# Fitting an antibody around an exposed tryptophan on an Enterococcus DUF1801 protein

This site asks a binder to cover a greasy indole ring while also satisfying the lysines, arginines and polar loops around it. The target is a DUF1801 domain-containing protein from Enterococcus, and the binder is an antibody Fv. All structures and changes in binding described here are computed, and none has been checked by experiment.

Target: MLKTDIQTFYPTYSALEKQKLTELQKLIHKIAEESQIEIVESTKWGQLSFATPNGTPLRIDRFSDTRIALFVHCQTHLIEDWRSLFSDTLNFSKNRAILFELDEPIPEEPLKICIDQAFNYHSKEKKG

Starting Fv: VH: QVQLVQSGAEVKKPGASVKLSCKASGYTFTDGFMNWVRQAPGQGLEWIGRIDPEFGLTSYAQKFQGRATLTADESTSTAYMELSSLRSEDTAVYFCAREALLDGYEVIAYWGQGTLVTVSS VL: DIQMTQSPSSLSASVGDRVTITCRASQSVSDELNWYQQKPGKAPKLLIYAASNLHSGVPSRFSGSGSGTDFTLTISSLQPEDFATYYCQQTSLIPATFGQGTKVEIK

Predicted structure:
Amino acid sequence: MLKTDIQTFYPTYSALEKQKLTELQKLIHKIAEESQIEIVESTKWGQLSFATPNGTPLRIDRFSDTRIALFVHCQTHLIEDWRSLFSDTLNFSKNRAILFELDEPIPEEPLKICIDQAFNYHSKEKKG
Amino acid sequence: QVQLVQSGAEVKKPGASVKLSCKASGYTFTDGFMNWVRQAPGQGLEWIGRIDPEFGLTSYAQKFQGRATLTADESTSTAYMELSSLRSEDTAVYFCAREALLDGYEVIAYWGQGTLVTVSS
Amino acid sequence: DIQMTQSPSSLSASVGDRVTITCRASQSVSDELNWYQQKPGKAPKLLIYAASNLHSGVPSRFSGSGSGTDFTLTISSLQPEDFATYYCQQTSLIPATFGQGTKVEIK
Repeated sequence: MLKTDIQTFYPTYSALEKQKLTELQKLIHKIAEESQIEIVESTKWGQLSFATPNGTPLRIDRFSDTRIALFVHCQTHLIEDWRSLFSDTLNFSKNRAILFELDEPIPEEPLKICIDQAFNYHSKEKKG
Repeated sequence: QVQLVQSGAEVKKPGASVKLSCKASGYTFTDGFMNWVRQAPGQGLEWIGRIDPEFGLTSYAQKFQGRATLTADESTSTAYMELSSLRSEDTAVYFCAREALLDGYEVIAYWGQGTLVTVSS
Repeated sequence: DIQMTQSPSSLSASVGDRVTITCRASQSVSDELNWYQQKPGKAPKLLIYAASNLHSGVPSRFSGSGSGTDFTLTISSLQPEDFATYYCQQTSLIPATFGQGTKVEIK
């Protein structure tokens, strides 16, 4: 599986943005490897996208001058679920993103749970 | 039913600006990007830009950067496109078009009826 | 920007004919390629998304294939309602460029 080079994919982004996006990219792959899930990277609407066989796609990109984001599709309702679990350790947009400050470390443990849920989004039906 | 209802035809002089509206209904407005696409008479489709109505984040084709401004008003479920410094070659039908999520792909799937903008002396 | 080149620019065909339209991207777009149908005075209508997936309500005589840079739209048996202009669009990069269109006319 070819891994996209963040430096060339987002060439106009700052060094700090590229570094942070690379950290997030590596973490997504690490979590997939630990769960024995295959990832396919692709470009979707100018954003780096991560697809898995039974999941909903993830995307990573700049969010603002001071933040990057992990995006999920808002129709999944995942952000609502994650906010209820991790409001004191993760920062969220209204309905589609986890936000990361460029000057803070990525909190790996709560993020692993979120990413595992995205990877398995279509594997189990939500019980009512 | 998803519906996109666009504002009426406009006639403008060169150098003027136009602001077009696209009223959305039948879905949660912030659930997908709104795109703008134009078509000059007898010509093909030309992508202008898109807006994320949740964040107000925009992307534009380079040709329109600095002249086109996309905005969205969540409270009225209405997207807007303003095009400034109009020229005769801006004469076209302007479409708004909403993305849908289809098998994990974001795809332009629902189109407004189009608004004719005529720029003439 | 990714340039999308359709071939042919126009064609004439009879009802029942097999019609093939190609779309070539100036660089790889993976499977981020959609096909639209447009009739005069109407908005475009989505036919195929992600290179080969038939949109809901589109007749099975339409099919798409390809990946990377070369894509094909096929109409297996042309019907009277299929006389229209067809556009490909890539959504891999911004701007999400369209091909110039292929007009399918009655012979």

Numbering runs sequentially along each chain. H: and L: mark the heavy and light chains, and residues without a prefix belong to the target.

Initially, both chains surround W45, with CDR-L3 hydrogen bonding to its backbone. Acidic side chains pair with K44, R59, K94 and R96, while CDR-H3 reaches H73 and Q75. Each candidate is built on the baseline, the best design so far.

## 1. H:L101→F

Computed for H:L101→F: tighter binding, making this the new baseline. The CDR-H3 leucine lies against H73 and Q75, whereas phenylalanine rests on H73 alone. Since it gains no partners, the benefit may come from a flat ring fitting the imidazole better.

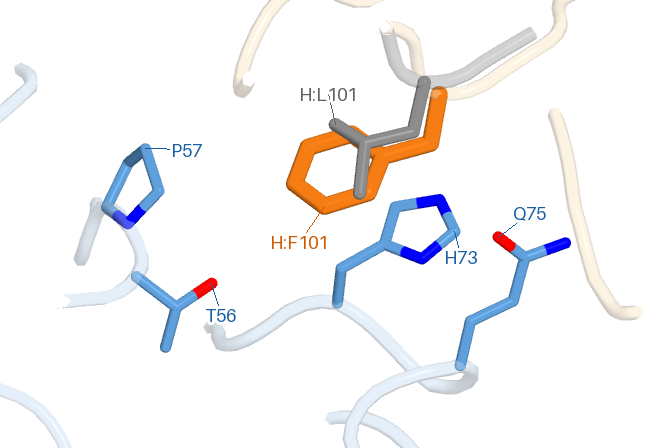
H:L101→F near T56, P57, H73 and Q75, with the old side chain gray, the new one orange and target residues blue. Only one of the repeated predictions is pictured each time, with dashes for its possible hydrogen bonds; a bond that most other predictions lack is treated as absent in the text.

## 2. L:Q89→M

The L:Q89→M variant is predicted to engage the target about as strongly as the baseline, which stays. This CDR-L3 glutamine has no consistent target contact, and methionine only grazes W45. L:L93 settles against T43, to no evident advantage.

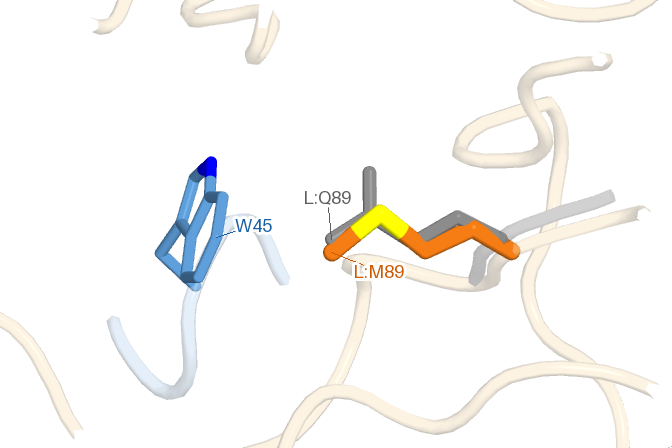
L:Q89→M beside W45.

## 3. H:R50→H

H:R50→H appears inconsequential for predicted binding and is not kept. Both side chains lean on W45 from CDR-H2. Removing the arginine's charge near R59 might seem useful, but the result suggests that any repulsion is minor or offset by other effects.

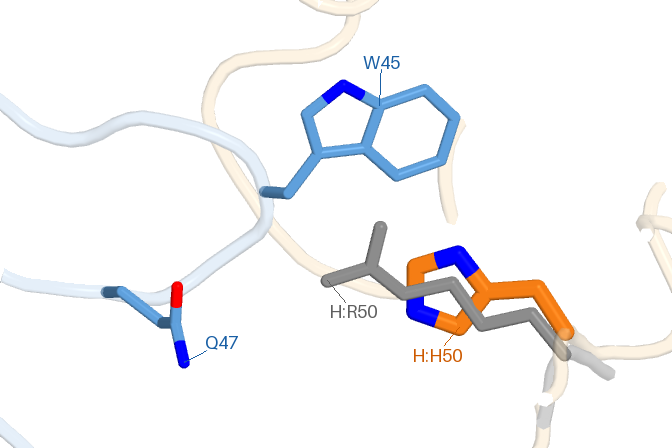
H:R50→H with W45 and Q47.

## 4. H:R50→G/H:D52→N/L:L93→M

For H:R50→G/H:D52→N/L:L93→M, the prediction is far weaker binding, and the baseline stands. No reliable pose emerges, so only the old contacts can guide us. Glycine removes a side chain covering W45, and asparagine cannot reproduce the H:D52 salt bridge to R96. Either could matter more than the lightly engaged L:L93, but their effects are not separated.

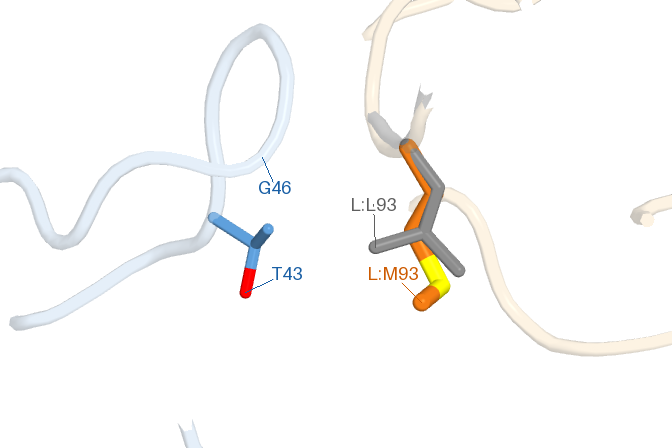
L:L93→M near T43 and G46, with the variant laid onto the earlier pose.

## 5. H:G32→Y

The H:G32→Y variant is expected to bind more strongly than the baseline and replaces it. Glycine in CDR-H1 merely brushes R96. Tyrosine reaches H73 and Q75 and hydrogen bonds to Q75, as does its neighbour H:D31 now. A ring with a hydroxyl seems well suited to covering this polar patch while satisfying its amide.

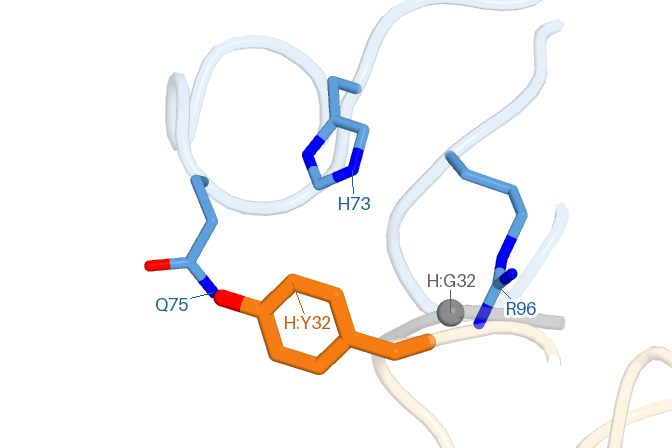
H:G32→Y with H73, Q75 and R96.

## 6. H:E54→R/H:F55→Y/L:S92→L

H:E54→R/H:F55→Y/L:S92→L appears highly detrimental to modelled binding and is dropped. In the baseline, H:E54 pairs with R96 and bonds to the K94 backbone, H:F55 contacts F63 and S93, and L:S92 makes backbone hydrogen bonds with W45 and G46.

The variant docks differently, with the arginine skimming V40 and A51, the tyrosine against A51, T52 and P53, and the leucine on N95. Placing a positive charge beside K94 and R96 is one plausible cause among the three substitutions.

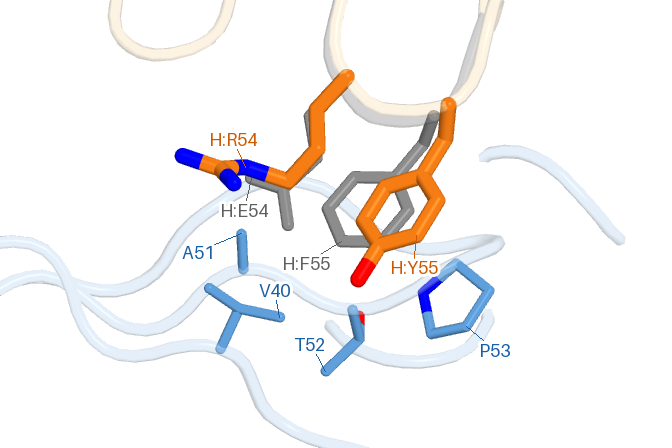
H:F55→Y and H:E54→R near V40, A51, T52 and P53, with the old binder laid onto the new pose.

## 7. L:S92→Y

Computed for L:S92→Y: much weaker binding, so serine stays. The model cannot place this variant with confidence. Serine's backbone bonds to W45 and G46 bring CDR-L3 very close to the target, and a large ring probably does not fit there.

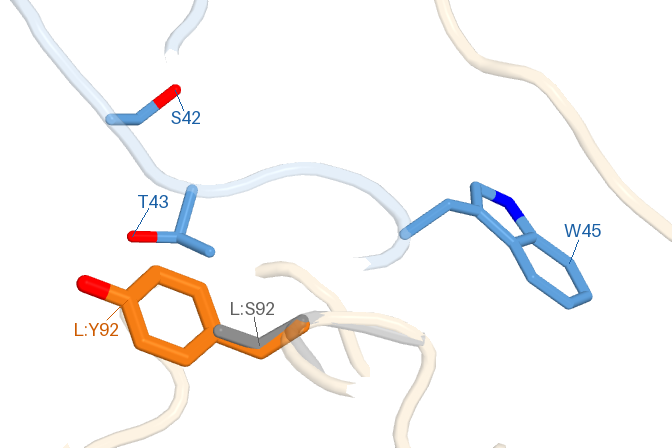
L:S92→Y near S42, T43 and W45, with the variant laid onto the earlier pose.

## 8. H:N35→K

The H:N35→K variant is predicted to bind far less strongly than the baseline and is set aside. The CDR-H1 asparagine just reaches W45, and with lysine there is no dependable pose. A long, charged side chain may be hard to bury beside the indole.

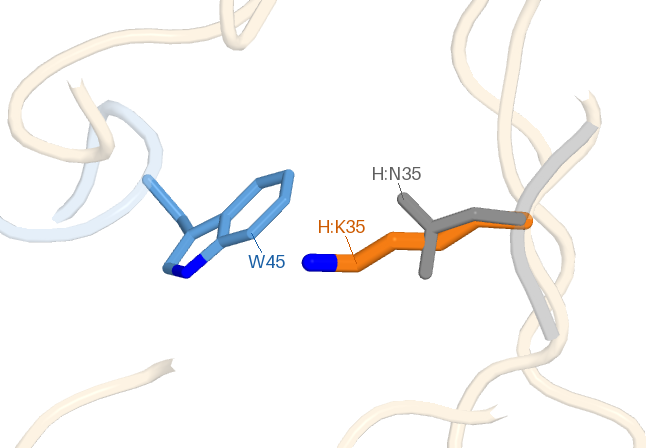
H:N35→K beside W45, with the variant laid onto the earlier pose.

## 9. H:D31→E/L:E32→L/L:L93→V

H:D31→E/L:E32→L/L:L93→V looks very damaging to predicted binding, and the baseline holds. H:D31 sits against C74 and hydrogen bonds to Q75 and N95, while the longer glutamate only skims C74 and R96. H:Y32 also loses its contact with H73.

In CDR-L1, leucine still meets K44 but forfeits the salt bridge. Valine at L:93 remains as marginal as leucine, so the polar losses are the likelier explanation.

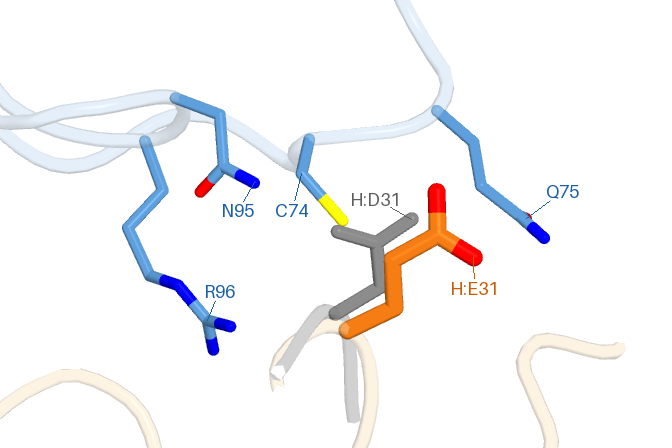
H:D31→E with C74, Q75, N95 and R96.

## 10. L:S92→I

The calculation for L:S92→I gives far weaker binding, and it is not adopted. Isoleucine keeps the backbone bonds to W45 and G46 and adds contact with T43, although H:D31 loses its bond to Q75. These contacts hardly explain so large a drop. Together with the tyrosine result, it suggests that this position tolerates bulk poorly.

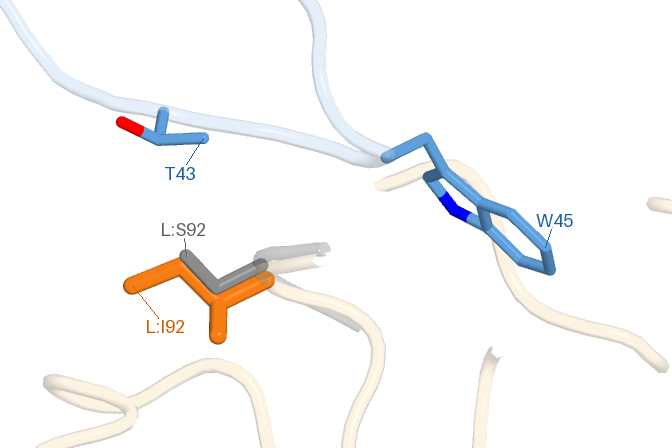
L:S92→I with T43 and W45.

## 11. L:L93→A

The L:L93→A variant should bind about as well as the baseline, by prediction, and leucine remains. Leucine lightly touches T43 and G46, and alanine only G46. This side chain seems to contribute little.

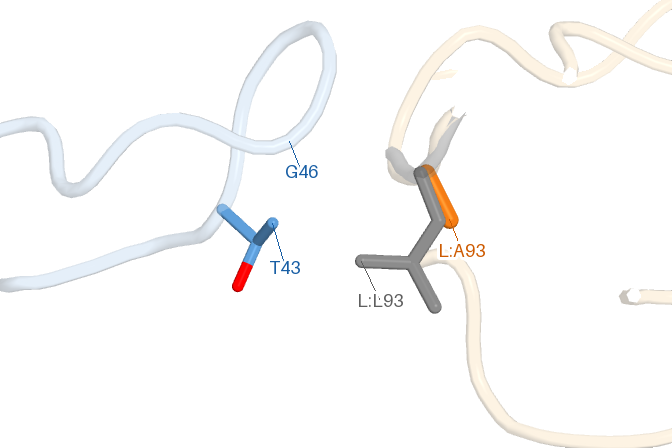
L:L93→A near T43 and G46.

## 12. H:Y32→I/H:F101→L/L:E32→Q

H:Y32→I/H:F101→L/L:E32→Q appears strongly detrimental to computed binding and is discarded. Isoleucine gives up the tyrosine's hold on H73 and Q75 for a glancing contact with R96, and the bond from H:D31 to Q75 disappears. Leucine at H:101 again meets H73 and Q75, while glutamine touches K44 without a salt bridge. Losing both rings and a charge pair probably outweighs the contact L:L93 gains with T43.

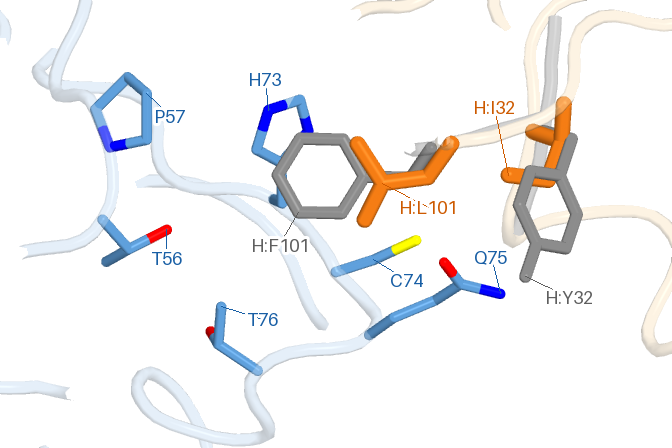
H:F101→L and H:Y32→I with T56, P57, H73, C74, Q75 and T76.

## 13. H:T30→D/H:D52→E/H:Y105→E

Computed for H:T30→D/H:D52→E/H:Y105→E: essentially unaltered binding, and no change of baseline. H:D30 keeps the backbone bond to R96 and adds a salt bridge to K94. H:E52 preserves the pairing with R96, and H:E105 turns a faint contact with K44 into a salt bridge. Both lysines already have acidic partners, so further pairing may barely repay the cost of shedding water.

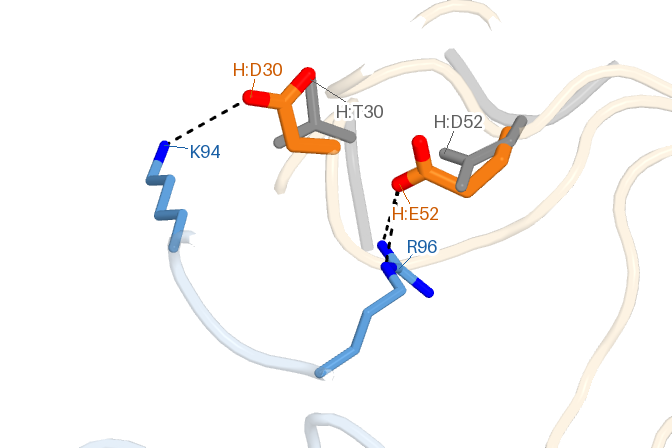
H:T30→D and H:D52→E with K94 and R96.

## 14. H:L57→I

The H:L57→I variant is modelled as binding about as strongly as the baseline, which is retained. Either isomer just reaches F63 from CDR-H2, so branching apparently matters little at this edge.

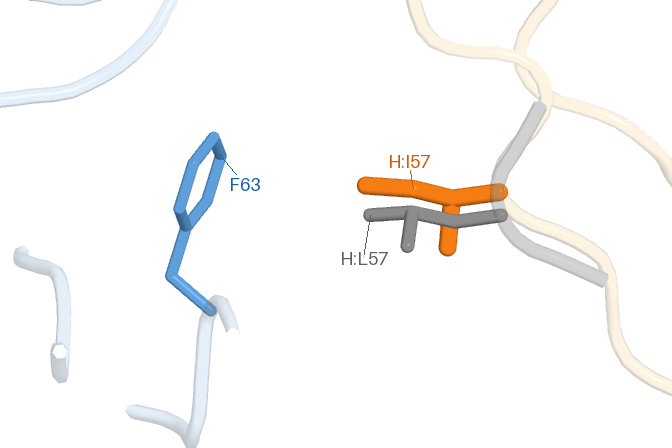
H:L57→I beside F63.

## 15. L:I94→N

L:I94→N appears very harmful to predicted binding and is not carried forward. Isoleucine in CDR-L3 lies against W45, whereas asparagine hydrogen bonds to its backbone. The pose shifts, and H:E106 comes against the tryptophan. The new bond seems a poor exchange for nonpolar cover.

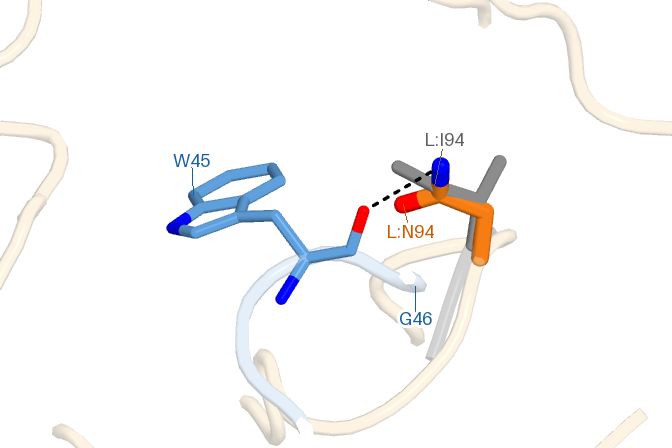
L:I94→N with W45 and G46.

## 16. H:G104→D/H:E106→D/L:I94→L

The prediction for H:G104→D/H:E106→D/L:I94→L is tighter binding, and it becomes the baseline. In CDR-H3, H:G104 only brushes K44, P57 and R59, while aspartate nestles against T56 and P57 and hydrogen bonds to T56 and H122. H:D106 retains the glutamate's salt bridge to R59 and backbone bond to W45. It also lies against W45 and hydrogen bonds to H73.

Leucine at L:94 keeps the tryptophan covered. Elsewhere, H:N35 closes on W45, H:F101 on Q75 and L:L93 on T43. The richer polar network is a plausible source of the gain, though no single substitution can be credited.

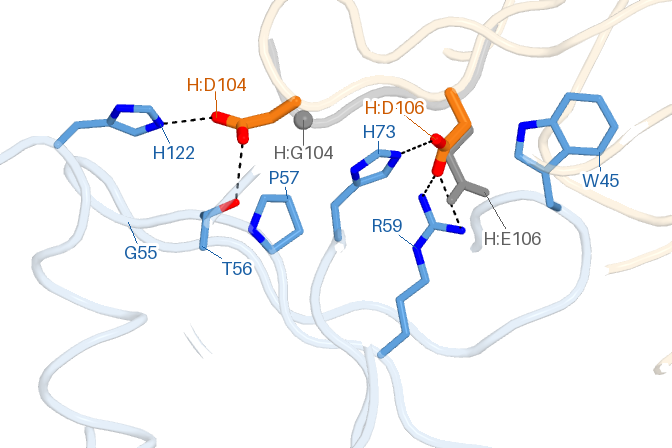
H:E106→D and H:G104→D with W45, G55, T56, P57, R59, H73 and H122.

## 17. H:E54→G

The H:E54→G variant is predicted to engage the target about as strongly as the baseline, so glutamate stays. Glycine loses the salt bridge to R96 and the bond to the K94 backbone, and L:S92 loses a bond to the T43 backbone. H:F55 moves against K94, which may compensate. The glutamate seems dispensable, perhaps because H:D52 also serves R96.

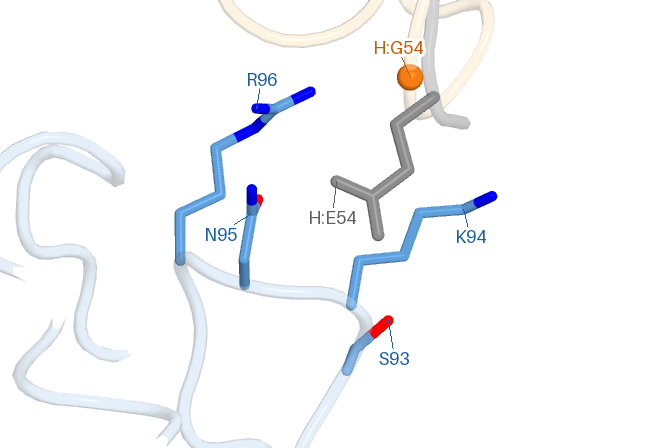
H:E54→G with S93, K94, N95 and R96.

## The resulting design

Candidate 16 is the best overall, carrying H:G32→Y/H:L101→F/H:G104→D/H:E106→D/L:I94→L. Its modelled interface is confident, and its predicted binding is far better than that of the starting Fv.

Final Fv: VH: QVQLVQSGAEVKKPGASVKLSCKASGYTFTDYFMNWVRQAPGQGLEWIGRIDPEFGLTSYAQKFQGRATLTADESTSTAYMELSSLRSEDTAVYFCAREAFLDDYDVIAYWGQGTLVTVSS VL: DIQMTQSPSSLSASVGDRVTITCRASQSVSDELNWYQQKPGKAPKLLIYAASNLHSGVPSRFSGSGSGTDFTLTISSLQPEDFATYYCQQTSLLPATFGQGTKVEIK

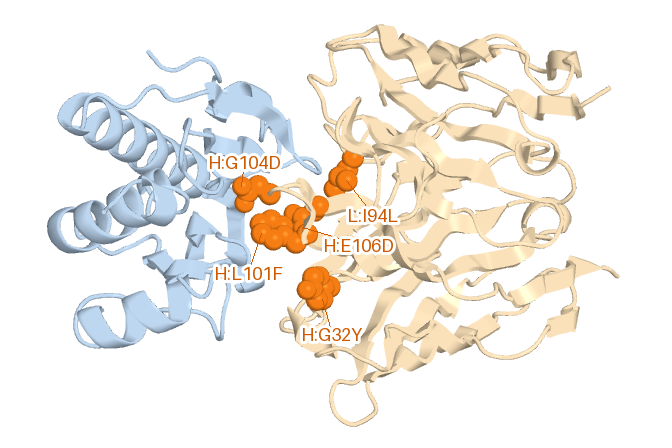
The final complex, with the target pale blue, the binder pale orange and side chains that differ from the start as orange spheres.

## What this target wants

The predictions favor a close enclosure around W45, with isoleucine or leucine at L:94, arginine or histidine at H:50, and a small serine at L:92, where the backbones meet. At H73 and Q75 they favor aromatic rings, H:Y32 and H:F101, supported by the short H:D31.

The best model also has aspartates at H:104 and H:106, reaching T56, H122, R59 and H73. It keeps acids at H:52 for R96 and L:32 for K44, although these positions were only changed in combinations. Extra acids around the lysines bring no predicted gain, and L:89, L:93, H:54 and H:57 each tolerate the single substitution tried.

The predictions argue against bulk at L:92, lysine at H:35 and a polar residue at L:94. Less certainly, they warn against a positive charge facing K94 and R96, or removing the existing acidic partners of the target's charges without some compensation.